# A minibinder along the edge strand of a DUF1835 protein

A phenylalanine sat midway along an exposed strand of the target, a bacterial DUF1835 domain-containing protein, with its backbone available for pairing and its ring for burial. A 64-residue minibinder was built against this site and then mutated by a script. All structures here were predicted, and every verdict on binding came from computing how good their interfaces looked, with nothing measured.

Target sequence: MIEIVFGESACGSLKIAQTYGKGKYRGSAVSIFMRHEDGSVPSSDEMKKAQLQAQEQERIAWENAIPLGGKSCDVYCFDMALSVGDISDNGIGEQRKNVFKKMLSVCFVEDLDYQVEEKIQKIKTTLSSVIERYVAGEEVRIWYSYNPDELCGMYWLMKQLRPLNCQTTIYLVKLPTWEYGKENTMTSKISWGEVSPSEWGNYITLQEKAEPVFLSACAMKWNQLQNENAPLRAMLNGKLQSVSEDIYDSFILREIAEQPEQFKMAIVIGNVLGKYQLGISDVWISNRIDKMLEDGVLEIIQDAPKGETNYRRILRKRMK

Starting binder: KAKIYTITVEEEDGESELSIQGNSSLNAEEFEDLLDVAQKFLAKVEVEDYDSLTIRDKVRNYFR

Predicted complex (target, then binder):
């Protein structure tokens, strides 16, 4: 069975999940990163204790996991950011290269054009491999959610597979938007990228066989989104929709209003994503802040250090 | 609550796989600190399959 995911974090997590619950724990290499809620760095003793706890929790999680099985070479990742920007080129042409260039331009990238070409070539190679194995009769499992990038990725992939008219079975695992946690709490995960390796096996019972009509409906939906070719696709009221580029600007402006006169760009981006869980990328928030800079709503008072992301800028409010 | 990220490396069939999972969003300074911790950890466990851009792609989800 080949496994499909639409993000690199989901890909790494799934490949590790394939090793969980397989007999006696053989030891994982584990490290932690920790900050106090107020942003302060923990003491050496706190780090040491947290490290020991993390190693023990990893052992417990591994031993208690529902086994998923499979091989890492059967996992394919389509990290294409299809909720953002121009999709008229079927996600693998010149317009998608331009989207990736804009996304990577927020940080220092040596040989940006080369890195974008490699990303596109990886997607093409991945698609060719998936098509070849699908046509040969290998069953496919697609892990998706209502996260806009994962849902767009699934629609895009179904458009690639539908014309092949194969009898090959496709399975779908849709991540629930909400689920009950322990102690009667409701929890949500934004995407498969937030699913820990020990948790993937818990979701296998949600697997459903995709019918040919579903593939056709997904392909038609992707065609509709391509014809609209909006700057952003967002999940609103349980429906993936083409939206205007400024749909989330009020959240960004609200967060800026809570900042002091001078503030780090990165804090605004992080707070918007953490507080509102909009299902959009950090790059999108960055692009809207750049528009606010262009419009004179904000100004840069200190640029980012060379070789670091533009998110390290210090900005100042310029209220009307 | 504390911001906690767990960096896990597993080896299967001679290949190394990396997962980074956390409980909170990060700002850019925290994100770069996490990348530095991850790179130092990979060097310590002698995993050479990941360059800095590849590590960024695997954790960018948490900068979300």
């Amino acid at each position: 069975m080949i496994e499909i995911v639409f993000g690199e974090s989901a890909c790494g997590s799934l490949k590790i999940a394939q090793t969980y619950g397989k007999g006696k724990y053989r030891g994982s290499a584990v490290s932690i990163f920790m900050r106090h809620e107020d942003g302060s760095v923990p003491s050496s003793d706190e780090m040491k204790k947290a490290q020991l706890q993390a190693q023990e929790q990893e052992r417990i999680a591994w031993e208690n996991a529902i086994p998923l099985g499979g091989k890492s070479c059967d996992v394919y990742c389509f990290d294409m950011a299809l909720s953002v920007g121009d999709i008229s080129d079927n996600g693998i042409g010149e317009q998608r290269k331009n989207v990736f260039k804009k996304m990577l331009s927020v940080c220092f990238v040596e040989d940006l054009d080369y890195q974008v070409e490699e990303k596109i070539q990886k997607i093409k190679t991945t698609l060719s491999s998936v098509i070849e194995r699908y046509v040969a009769g290998e069953e496919v499992r697609i892990w998706y959610s209502y996260n806009p990038d994962e849902l767009c990725g699934m629609y895009w992939l179904m458009k690639q597979l539908r014309p092949l008219n194969c009898q090959t079975t496709i399975y779908l695992v849709k991540l629930p938007t909400w689920e009950y946690g322990k102690e009667n709490t409701m929890t949500s995960k934004i995407s498969w990228g937030e699913v820990s390796p020990s948790e993937w096996g818990n979701y296998i019972t949600l697997q459903e066989k995709a019918e040919p009509v579903f593939l056709s409906a997904c392909a038609m939906k992707w065609n509709q989104l391509q014809n609209e070719n909006a700057p952003l696709r967002a999940m609103l009221n349980g429906k993936l929709q083409s939206v205007s580029e400024d749909i989330y600007d009020s959240f960004i402006l609200r967060e800026i209003a809570e900042q002091p006169e001078q503030f780090k760009m990165a804090i605004v981006i992080g707070n918007v994503l953490g507080k509102y869980q909009l299902g959009i990328s950090d790059v999108w928030i960055s692009n809207r802040i750049d528009k606010m800079l262009e419009d004179g709503v904000l100004e840069i008072i200190q640029d980012a250090p060379k070789g670091e992301t533009n998110y390290r800028r210090i900005l100042r409010k310029r209220m009307k | 609550k504390a911001k906690i990220y767990t960096i896990t490396v597993e080896e299967e069939d001679g290949e190394s796989e990396l997962s980074i999972q956390g409980n909170s969003s990060l700002n850019a300074e925290e994100f770069e600190d996490l990348l530095d911790v991850a790179q130092k950890f990979l060097a310590k466990v002698e995993v050479e399959d990941y360059d800095s851009l590849t590590i960024r792609d695997k954790v960018r989800n948490y900068f979300r």

The binder's strand 1 paired with the target's A29 to R35, and its strand 2 lay against the target's K15 and I16. Helix 1 covered that phenylalanine, F33, while helix 2 and the tail reached the target's E8, E194 and D282. Each round began from the template, the best design up to that point.

## The flanks of the paired strand

In round 1, A2V was predicted to be tolerated, and the template stayed as it was. In the binder's opening loop, alanine had only grazed the target's M34, R35 and E37. Valine rested against M34, as did the binder's I4, but this extra nonpolar contact brought no evident benefit.

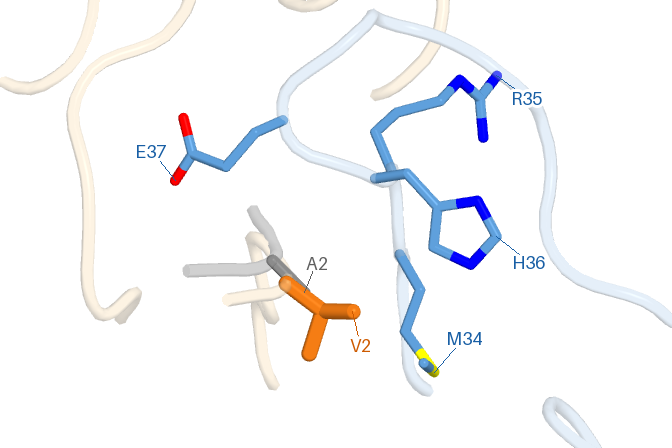
A2V beside the target's M34, R35 and E37, with the old side chain gray, the new one orange and target residues blue. Here and below, any dashes link polar atoms that lie close in one sampled model; the text goes by what most predictions agree on, which may be fewer bonds.

Round 2 combined L26R and V45T, and predicted affinity was lower, so both were dropped. In a binder loop, arginine exchanged leucine's faint contact with the target's F33 for a salt bridge to its E194. In helix 1, threonine merely brushed the target's A29, as valine had. Despite new hydrogen bonds elsewhere, the binder's I7 and D57 lost their packing against the target's S31 and E8. Both mutations replaced hydrophobic side chains, which may have unsettled the fold, but neither could be blamed individually.

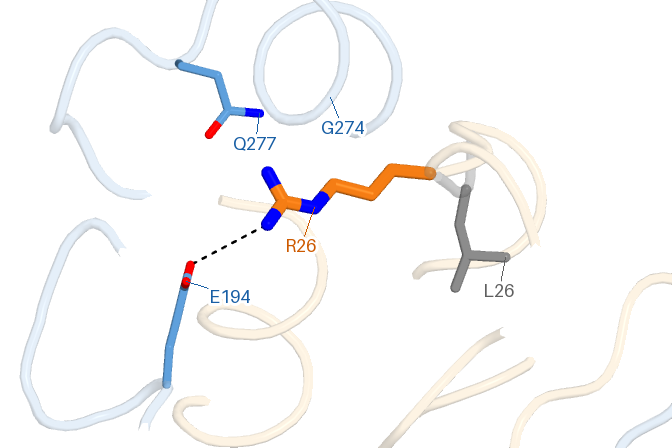
L26R, with the old binder laid onto the new pose, near the target's E194, G274 and Q277.

E12D, in round 3, left predicted affinity about level and was not kept. The strand 1 glutamate had leaned on the target's T19 and paired with its R26, whereas the shorter aspartate hydrogen-bonded to its S72. One polar arrangement seemed as good as the other.

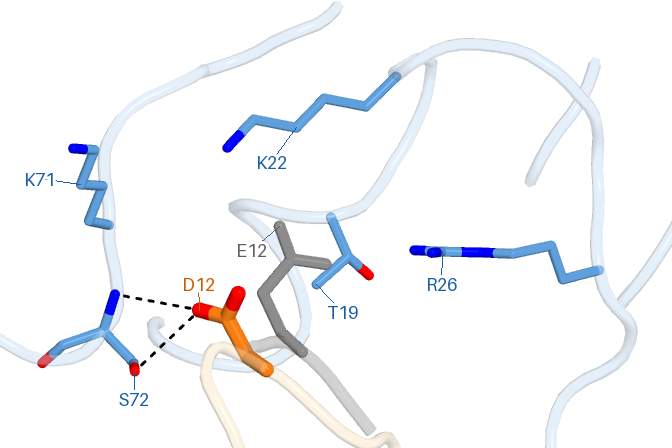
E12D among the target's T19, K22, R26, K71 and S72.

## Around the target's I32 and F33

Round 4 brought V37Y, which was predicted to be advantageous and became the template. From helix 1, valine had reached only the target's F33. Tyrosine lay against both I32 and F33 and hydrogen-bonded to S31 and the backbone of I32. The binder's I4 and T6 also settled onto I32, although some contacts with the target's E8 and S31 were lost. A ring tipped with a hydroxyl probably suited this stretch because it could cover nonpolar surface and satisfy polar groups at once.

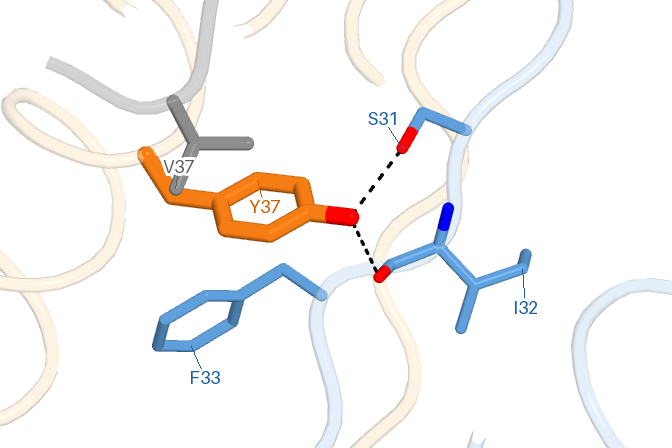
V37Y against the target's S31, I32 and F33.

Predicted affinity hardly moved with I4F in round 5, so isoleucine stayed. Either side chain at this strand 1 position lay across the target's I32 and M34, and the larger ring found no new partner.

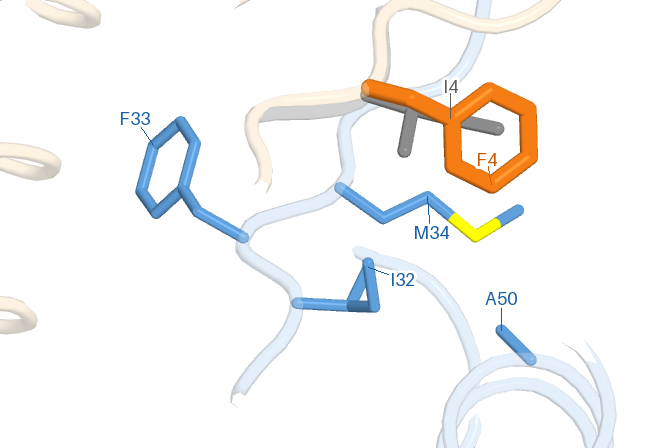
I4F with the target's I32, F33, M34 and A50.

## Charged residues around the interface

The charge reversal E29K in round 6 was predicted to be tolerated, and was not retained. The helix 1 glutamate had formed a salt bridge with the target's K264, while lysine made no lasting contact. That bridge was apparently dispensable, as ion pairs exposed to water often are.

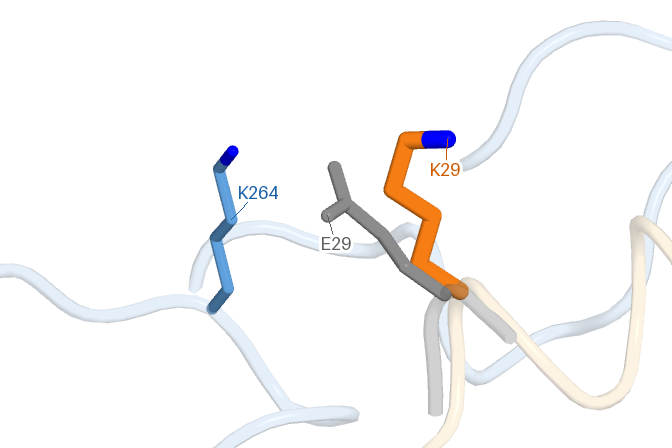
E29K near the target's K264.

Round 7 tried E11Q, with no appreciable change in predicted affinity or any change of template. The backbone of this strand 1 residue had hydrogen-bonded to the target's R26, and with glutamine no persistent contact remained. Neither the bond nor the charge seemed to count for much.

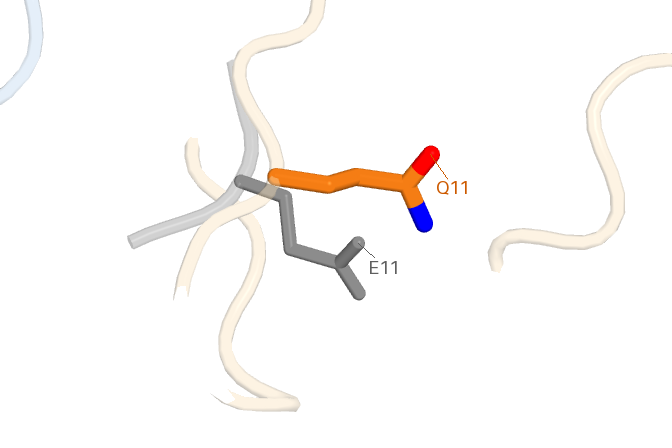
E11Q, with no target residue near enough to draw.

D57Y, in round 8, was predicted to be damaging and was discarded. The helix 2 aspartate had sat close to the target's D79, so removing its charge might have relieved repulsion. Tyrosine, however, found no stable partner, and the binder shifted. Its E15 gained a salt bridge to the target's K15, but its E17, Q21 and A28 lost their packing against K15, S196 and A266, respectively. The ring may have been too bulky for the original seating.

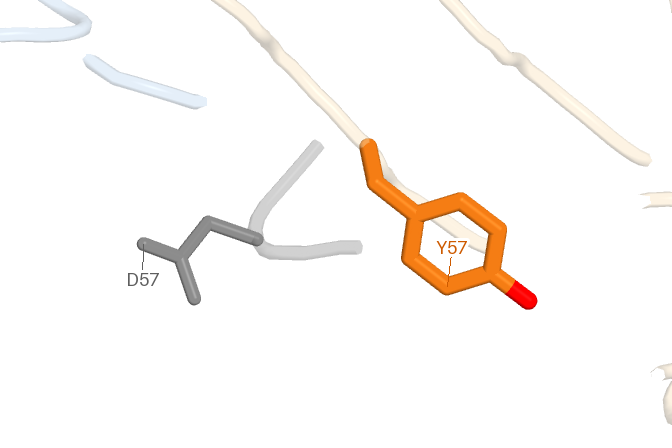
D57Y, with the old binder laid onto the new pose and no target residue within drawing range.

## The binder's strands and opening loop

With Y5F in round 9, predicted affinity was much higher, and the variant took over as template. Both residues, in strand 1, paired with the backbone of the target's F33 and lay against that residue. Elsewhere the binder's K3, Q21 and D33 gained packing with the target's E37, V195 and R35, respectively. The contacts at position 5 did not explain so large a gain; possibly the tyrosine hydroxyl had been costly to bury.

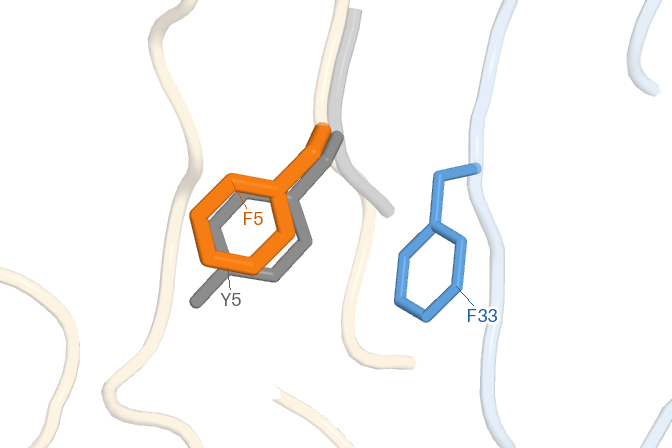
Y5F next to the target's F33.

Round 10 introduced E10V, which was predicted to be tolerated but was not adopted. Glutamate in strand 1 had touched the target's I16, formed a salt bridge with R26 and hydrogen-bonded to S28. Valine kept only the I16 contact, and the binder's E17 lost its bridge to the target's K15. Valine's preference for strands may have offset these losses.

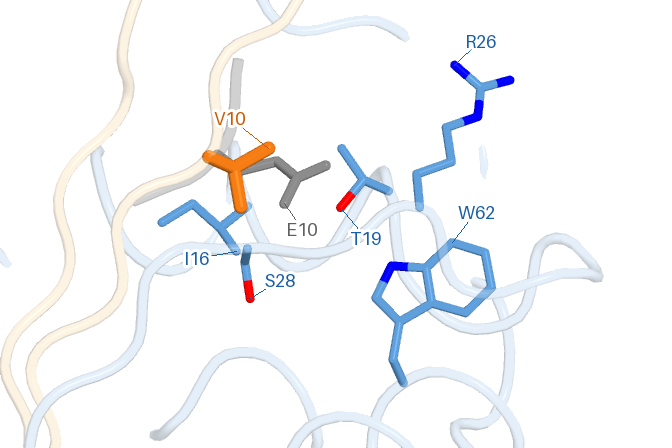
E10V with the target's I16, T19, R26, S28 and W62.

A2P made no real difference to predicted affinity in round 11, and alanine remained. In this template alanine already rested on the target's M34, and proline did likewise. Together with A2V, this suggested an undemanding loop position.

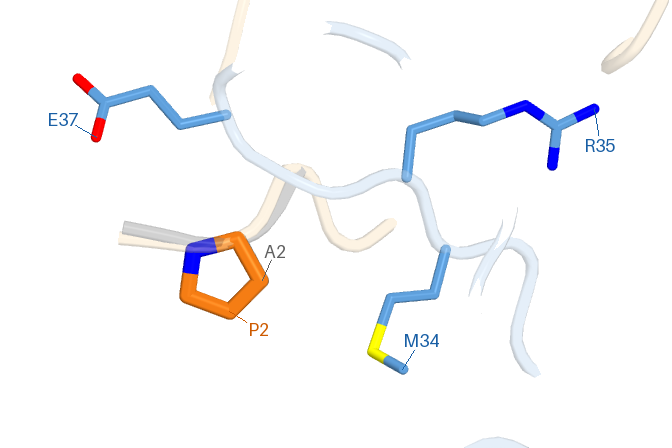
A2P alongside the target's M34, R35 and E37.

In round 12, I20F was predicted to be severely damaging and was rejected. The strand 2 isoleucine had scarcely reached the target's S9, and phenylalanine held no regular contact with the target. The neighbouring binder residue Q21 lost its hydrogen bond to the backbone of the target's G193 and its contact with E194, and the binder's K3 came off the target's E37. The ring plausibly crowded the binder's own core and displaced residues that did the binding.

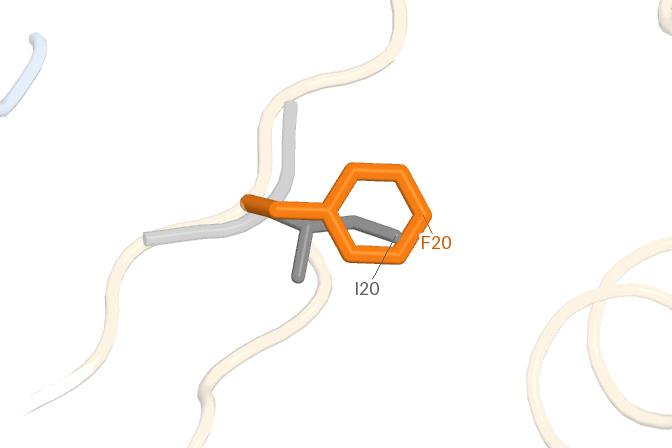
I20F, with no target residue close enough to be shown.

## Helix 2 and strand 1 along the target's E8 to I16

Round 13 paired K58M with N61P, both in helix 2; predicted affinity was higher, and this became the template. Lysine had hydrogen-bonded to the backbone of the target's E8. Methionine instead nestled against E8 and S9, keeping the main-chain bond to S9. Asparagine had only skimmed the target's I190, S191 and E194, whereas proline fitted against S9 and G193. The binder's Q21 gained a hydrogen bond to S9, though its K3 and L26 lost some packing. Closer nonpolar contact probably helped, but the credit could not be divided between the mutations.

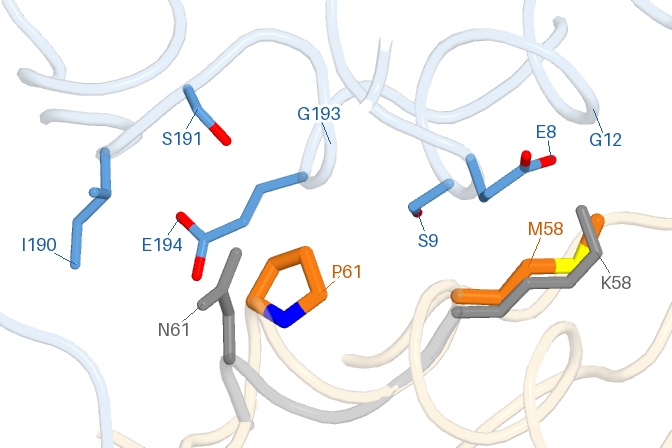
K58M and N61P with the target's E8, S9, G12, I190, S191, G193 and E194.

E10V returned on this template in round 14, again leaving predicted affinity essentially unchanged, and glutamate was kept. Valine once more preserved the contact with the target's I16 while giving up R26 and S28, reinforcing the impression that those polar bonds were optional.

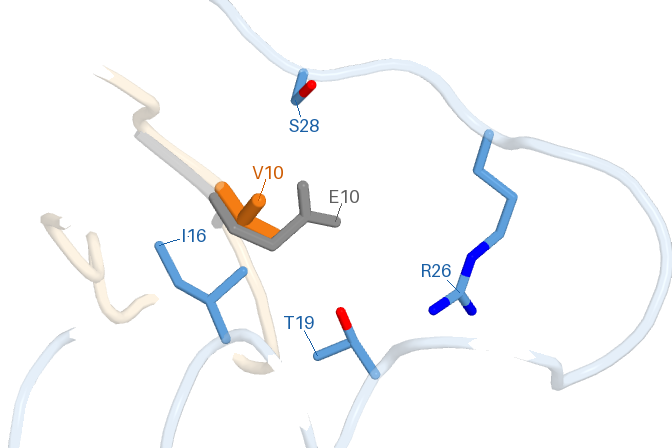
E10V near the target's I16, T19, R26 and S28.

## The whole interface

The best design was the round 13 template, carrying Y5F, V37Y, K58M and N61P. Its interface was modelled with confidence, and its predicted affinity was far higher than at the start.

Final binder: KAKIFTITVEEEDGESELSIQGNSSLNAEEFEDLLDYAQKFLAKVEVEDYDSLTIRDMVRPYFR

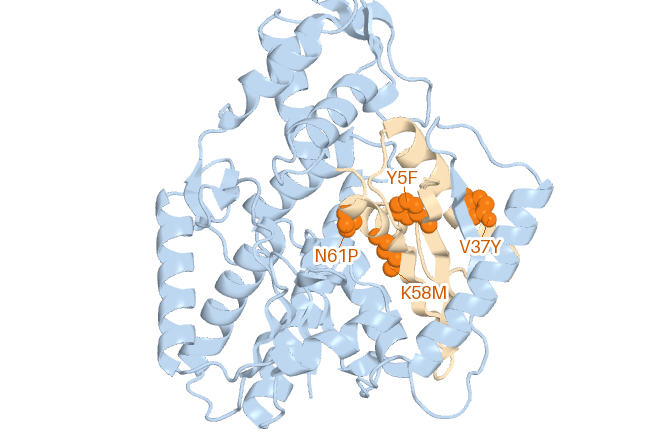
The final complex, with the target pale blue, the binder pale orange and side chains that differ from the start as orange spheres.

The predictions favored a binder whose positions 3, 5, 7 and 9 paired by backbone with the target's R35, F33, S31 and A29. Around F33 they preferred phenylalanine to tyrosine at binder position 5, and tyrosine at 37, where it could both pack and hydrogen-bond. Near the target's E8, S9 and G193 they favored methionine at 58 and proline at 61, tested only together. The binder's Q21 and its hydrogen bonds, F63 against the target's I269, G270 and L273, and the salt bridges from R60 and R64 to the target's D282 and E194 completed the interface, though none was mutated.

Binder positions 2, 4, 10, 11, 12 and 29 accepted the substitutions tried with little predicted effect. The changes to avoid, by these predictions, were phenylalanine at 20, tyrosine at 57 and the combination of L26R with V45T.